Side-chain swaps in a minibinder against a MarR family regulator

The surface this binder covers is a mostly helical, largely hydrophobic patch on the MarR family transcriptional regulator from Thermofilum pendens. Leucines, valines and alanines make up most of it, along with a tyrosine, a histidine, a glutamate and a loop arginine.

Target sequence: MMLDSAALLHETVVHISSVLSSLGLPRTSAVILAFLYVAGRPLDCAEISRSTGYSRSSISQAMKHLEAQRLVLRIKHGRRGLYKPSLRLSHLLVELYARTLEGARARLRRLREDVRDDVRLAELEEELGAALRVVGRE

Starting minibinder, 67 residues: MTETEKQLKEAIKEAEKVIEEARKNPDISLAELLKKFLEIMNKYDDLAALVVFIEFLKFSKERLKNK

The predicted pose of the binder on its target:
Amino acid sequence: MMLDSAALLHETVVHISSVLSSLGLPRTSAVILAFLYVAGRPLDCAEISRSTGYSRSSISQAMKHLEAQRLVLRIKHGRRGLYKPSLRLSHLLVELYARTLEGARARLRRLREDVRDDVRLAELEEELGAALRVVGRE
Amino acid sequence: MTETEKQLKEAIKEAEKVIEEARKNPDISLAELLKKFLEIMNKYDDLAALVVFIEFLKFSKERLKNK
Repeated sequence: MMLDSAALLHETVVHISSVLSSLGLPRTSAVILAFLYVAGRPLDCAEISRSTGYSRSSISQAMKHLEAQRLVLRIKHGRRGLYKPSLRLSHLLVELYARTLEGARARLRRLREDVRDDVRLAELEEELGAALRVVGRE
Repeated sequence: MTETEKQLKEAIKEAEKVIEEARKNPDISLAELLKKFLEIMNKYDDLAALVVFIEFLKFSKERLKNK
């Protein structure tokens, strides 16, 4: 990989991380995932720390969160774990979008407990439900 | 032209067509729009899929402002 390609790789990481953040991932998690996708191979936390500039403790916290959400896989390699994304990027985008829709519907259902029999709120919930069925969540 | 570049151009063209059709039919639902964009995304590689998804997000946000 050539050094003048580093600017292109950085720009790609920025674009991916921006989309992931807009879909609800914490900033650190979004950047780490974006870098894993761009790298195209499993990385350990030291490599990620050097590449992102985040501290080892920030990366450890973010990785724990990402593992709990099943968004990264940990692979043992000697003493250190390596990490890779659990999903193709396209599937991750759909997964995070689906989670956003689920959250919006949950909040809407709570609002409808207080604002009952509103036709516009009922139509919005139906629209969210239809979108969730498209992504296989219902 | 590289395979990646070809995929990107074809995917963008399909997405633009869906957007144009959706502008002519303001009653199209979010679910219908999402389905069309997902069909495009599933045909192409991850970079093209990312760009198509970004276009979907931009367009869906634009529609909410105009409703």

The binder lays helix 2 against target E127 through V135, and helix 3 against target V19, L23, R88, L89 and L93. Both helices reach target Y97. Every structure here, and every gain, loss or tie, is computed rather than measured. Each mutant is built on the best design so far and compared with it.

1. A31L is strongly disfavored by the calculation. Binder A31, in helix 2, rests against target A130, and with leucine there the binder has no reliable predicted placement. The likely reason is that the helices approach too closely for a bulky side chain.

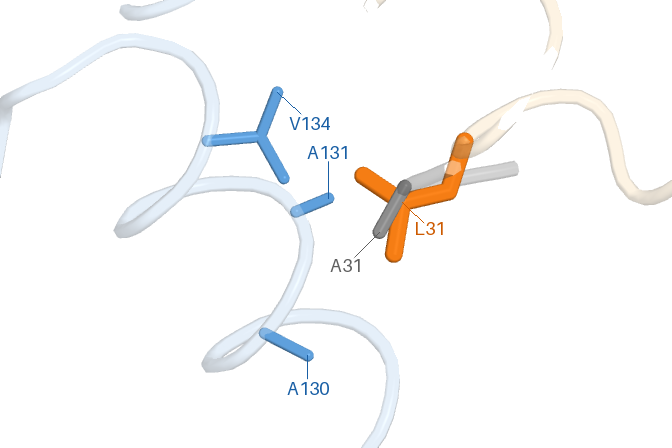
A31L near target A130, A131 and V134, with the old side chain in gray, the new one in orange and target residues in blue. The close-ups each come from a single predicted structure, whose polar contacts are dashed; the discussion ignores those that don't recur across predictions.

2. The calculation heavily disfavors L34M. Binder L34 sits in helix 2 among target Y97, A131, V134 and V135. Methionine is also hydrophobic, yet no convincing complex emerges, which suggests that this pocket depends on leucine's branched shape.

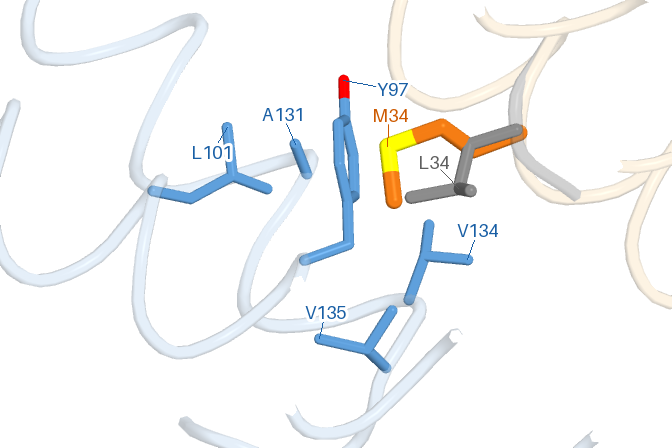
L34M among target Y97, L101, A131, V134 and V135.

3. M41F and F56L together are disfavored by a wide margin. Binder M41, in helix 2, only grazes target S90 and V94, while F56, in helix 3, lies against target Y97. The mutant cannot be placed with confidence. Crowding at 41 or loss of the ring at 56 could be responsible, but neither swap is tested alone.

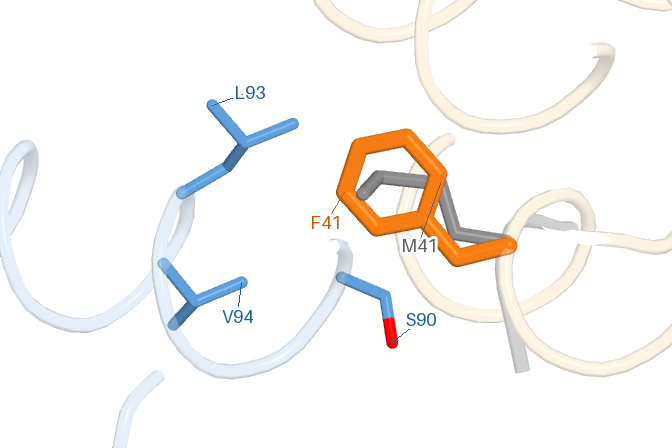
M41F beside target S90, L93 and V94.

4. D45W comes out strongly disfavored. Binder D45 is a loop residue that just brushes target R88, and the tryptophan mutant has no dependable binding geometry. So light a contact does not explain the loss, though a large ring may suit this loop poorly.

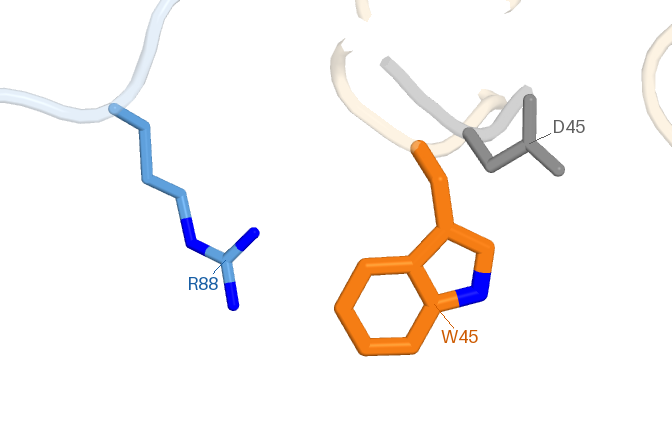
D45W next to target R88.

5. With D46Y, the design is sharply disfavored. Binder D46, in helix 3, forms a salt bridge with target R88, touches target L89 and hydrogen bonds to its backbone. The mutant yields no trustworthy complex, probably because a bulky, neutral tyrosine cannot do the work of a compact carboxylate.

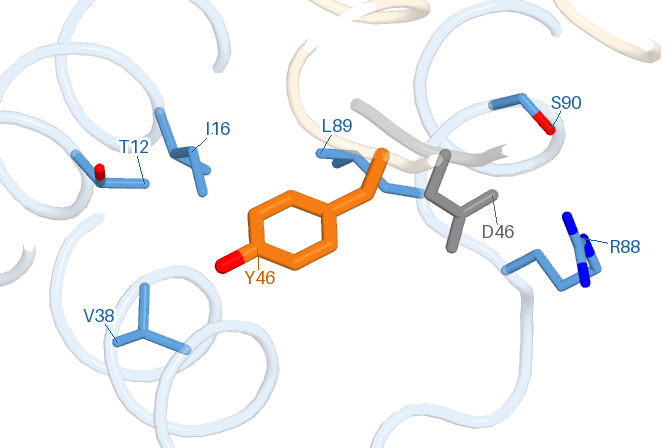
D46Y with nearby target residues, including R88, L89 and S90.

6. The calculation disfavors L38N. In helix 2, binder L38 lightly touches target V94, V134 and V135, whereas asparagine keeps only the touch on V94. Binder L50 also loses target L89, while binder M41 gains target L93 and binder L50 and F53 gain target V19. Those gains apparently do not offset a polar amide facing valines.

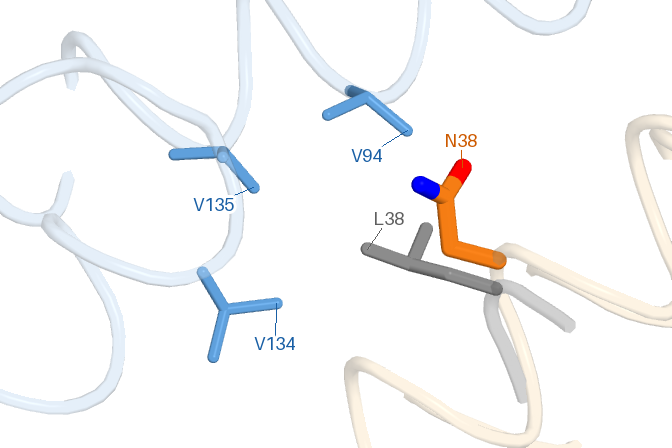
L38N facing target V94, V134 and V135.

7. D45E is neither favored nor disfavored, so D45 stays. Glutamate keeps the negative charge and the glancing contact with target R88, which may be why the loop accepts it more readily than tryptophan. Binder L34 loses target A131 and binder L50 loses target L89, at no evident cost.

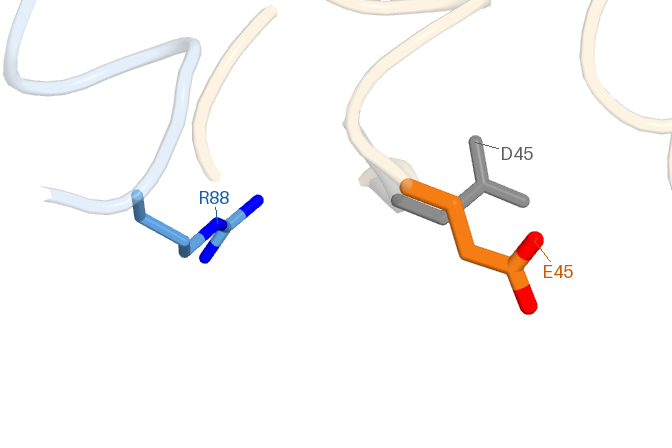
D45E alongside target R88.

8. A31E is heavily disfavored by the calculation. The close fit of binder A31 on target A130 gives way to an uncertain placement of the whole binder. Since leucine and glutamate fare alike, size seems a better explanation than charge.

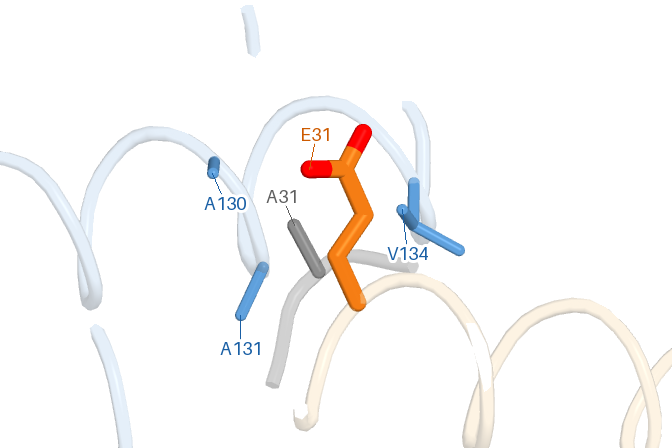
A31E opposite target A130, A131 and V134.

9. The calculation strongly disfavors L34F combined with K35D. Binder L34 fills the pocket at target Y97, A131, V134 and V135, while its neighbor K35 only skims V134. No reliable complex is predicted. Phenylalanine may overfill the pocket, and aspartate both reverses a charge and forms helices poorly, so either could contribute.

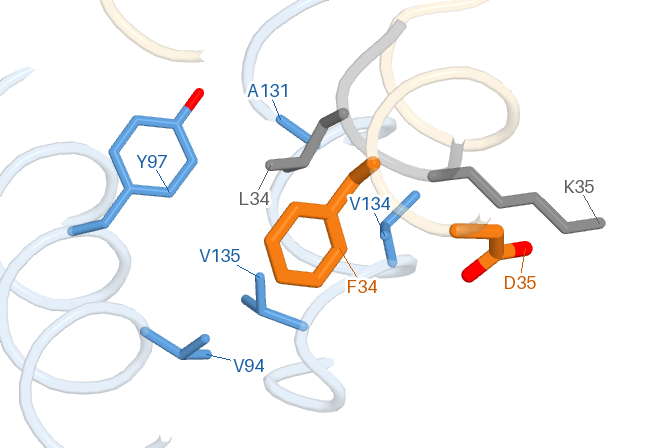
L34F and K35D near target V94, Y97, A131, V134 and V135.

10. F53L is disfavored by a large margin. From helix 3, binder F53 spans target L23, L93 and Y97. With leucine the binder finds no well-defined position, perhaps because the smaller side chain cannot bridge those residues as a flat ring does.

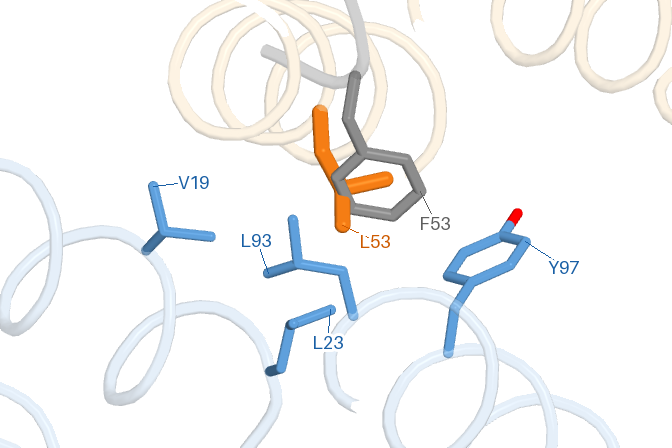
F53L amid target V19, L23, L93 and Y97.

11. L30A is disfavored by the calculation. Binder L30, in helix 2, leans on target E127 and A131, while alanine makes no lasting contact. Binder K35 now settles on target V134, but that seems too little to replace the lost packing.

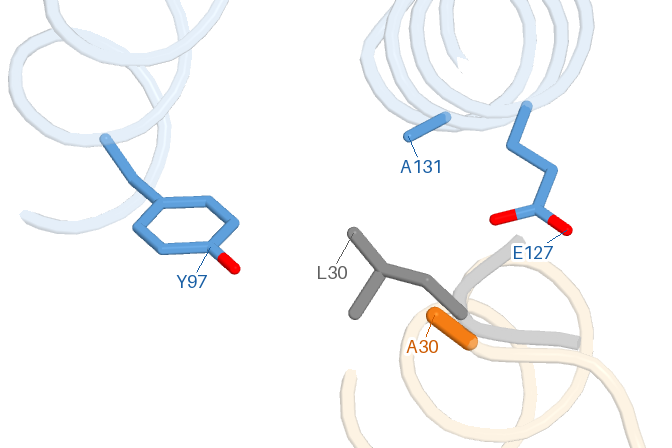
L30A near target Y97, E127 and A131.

12. For F53Y, the result is a strongly disfavored mutant with no credible predicted complex. The swap adds only a hydroxyl to the binder ring that meets target L23, L93 and Y97. That group may lack room or a hydrogen-bond partner in these nonpolar surroundings.

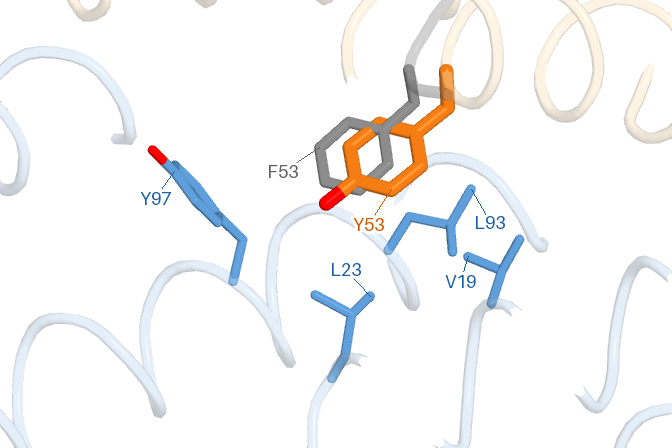
F53Y with target V19, L23, L93 and Y97.

13. L50M is favored by the calculation and becomes the best design so far. At this helix 3 position, methionine contacts target L89 and L93 just as leucine does. Nearby, binder D46 trades its packing on target L89 for a hydrogen bond to the backbone of target S90, and binder F53 gains target V94. Removing the branched leucine may let the helix seat better.

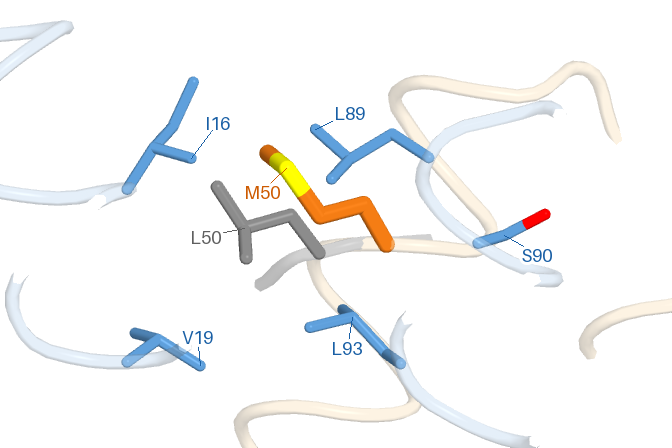
L50M among target I16, V19, L89, S90 and L93.

14. The calculation sharply disfavors L30Q. In the best design so far, binder L30 lies against target E127 and A131, and its backbone hydrogen bonds to E127. Glutamine gives this up for a faint touch on target Y97. Binder L57 also loses target L23, although binder D46 regains its packing on target L89. As with alanine, losing hold of the helix carrying E127 is a plausible cause.

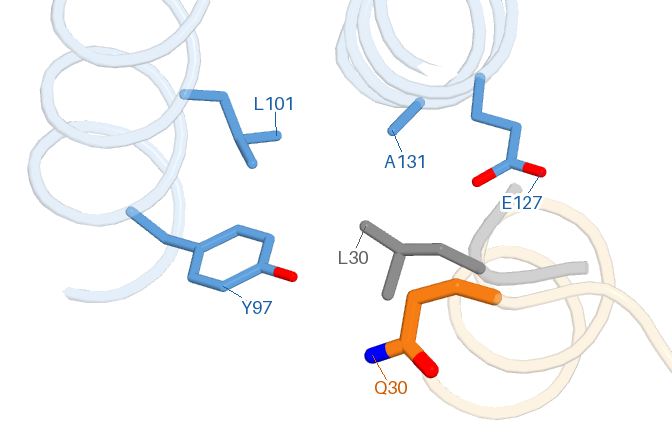
L30Q beside target Y97, L101, E127 and A131.

15. V51N is favored, and is carried forward with M50. Binder V51, in helix 3, has no persistent target contact, and asparagine only just reaches target H15. Binder M50 gains target I16 and binder D46 rests on target L89 again, while binder F53 loses target V94. A polar residue may suit this edge of the interface, but the contacts give no clear explanation.

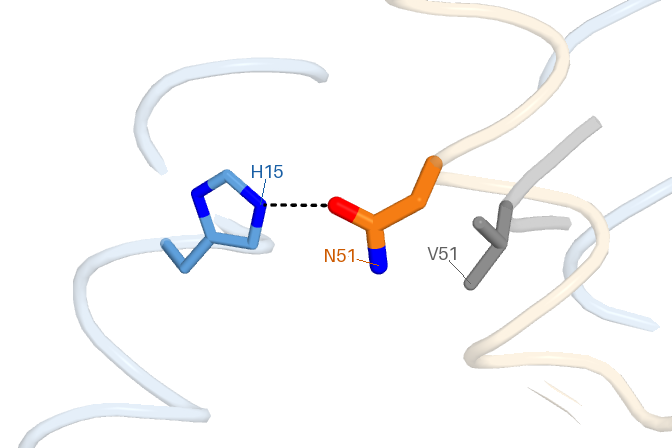
V51N next to target H15.

16. The calculation strongly favors L30R together with M50A, and this mutant becomes the best design so far. Binder R30 replaces leucine's packing and backbone hydrogen bond with a salt bridge to target E127. Binder M50 touches target H15, I16, L89 and L93, whereas A50 sits on L89 and S90. Elsewhere, binder L38, F53 and I54 gain target V134, V94 and L93, respectively. The charge pair may anchor helix 2 while alanine lets helix 3 draw closer, but neither swap can be credited alone.

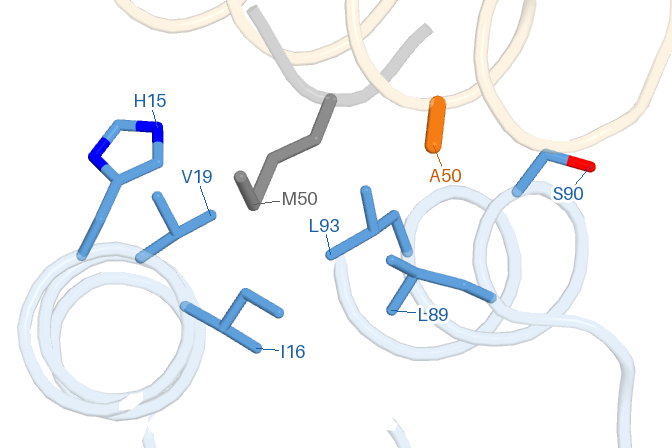
M50A among target H15, I16, V19, L89, S90 and L93.

17. A31T is about neutral in the calculation, so A31 stays. Binder T31 keeps the contact with target A130 and adds hydrogen bonds to target E127, including one from its backbone. Threonine seems compact enough to fit, and its new bonds may merely repay the cost of shedding water.

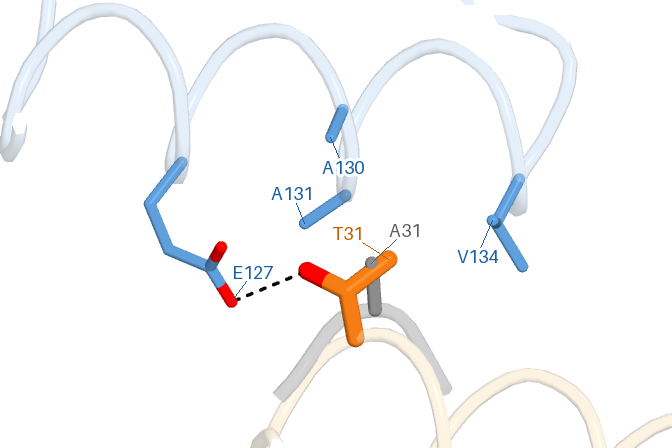
A31T near target E127, A130, A131 and V134.

The best design overall is mutant 16, which carries L30R, L50A and V51N relative to the start. The calculation strongly favors it over the starting design, and its interface is predicted with confidence.

Final sequence: MTETEKQLKEAIKEAEKVIEEARKNPDISRAELLKKFLEIMNKYDDLAAANVFIEFLKFSKERLKNK

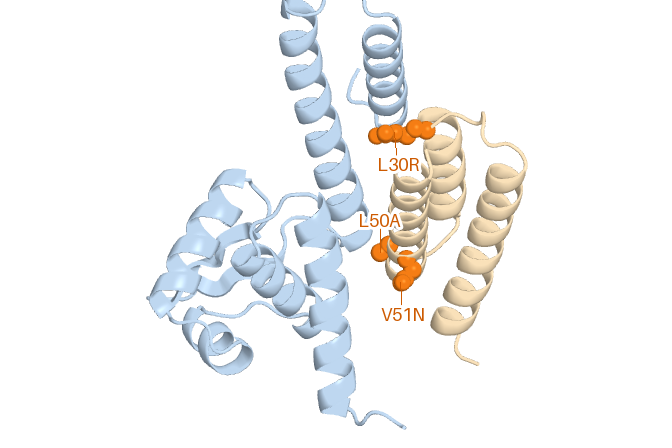
The whole final complex, with the target in pale blue, the binder in pale orange and side chains that differ from the start as orange spheres.

Against this target, the predictions favor a closely fitted hydrophobic center. On the binder, that means leucine at 34 for the pocket at target Y97, A131, V134 and V135, and phenylalanine at 53 against target L93, V94 and Y97. Binder L38, I54, F56 and L57 supply the surrounding packing.

They also favor polar anchors on either side: aspartate at binder 46, beside target R88 and hydrogen bonded to target L89 and S90, and a residue at binder 30 that engages target E127. The best combination tried has arginine at 30 with alanine at 50, on top of asparagine at 51. Binder 31 does best with a compact alanine or threonine, and 45 accepts either acidic residue.

What the predictions argue against on the binder is a long side chain at 31, a large aromatic at 45 or 46, asparagine at 38, and alanine or glutamine at 30. Even swaps that look conservative, such as methionine at 34 or leucine or tyrosine at 53, are strongly disfavored.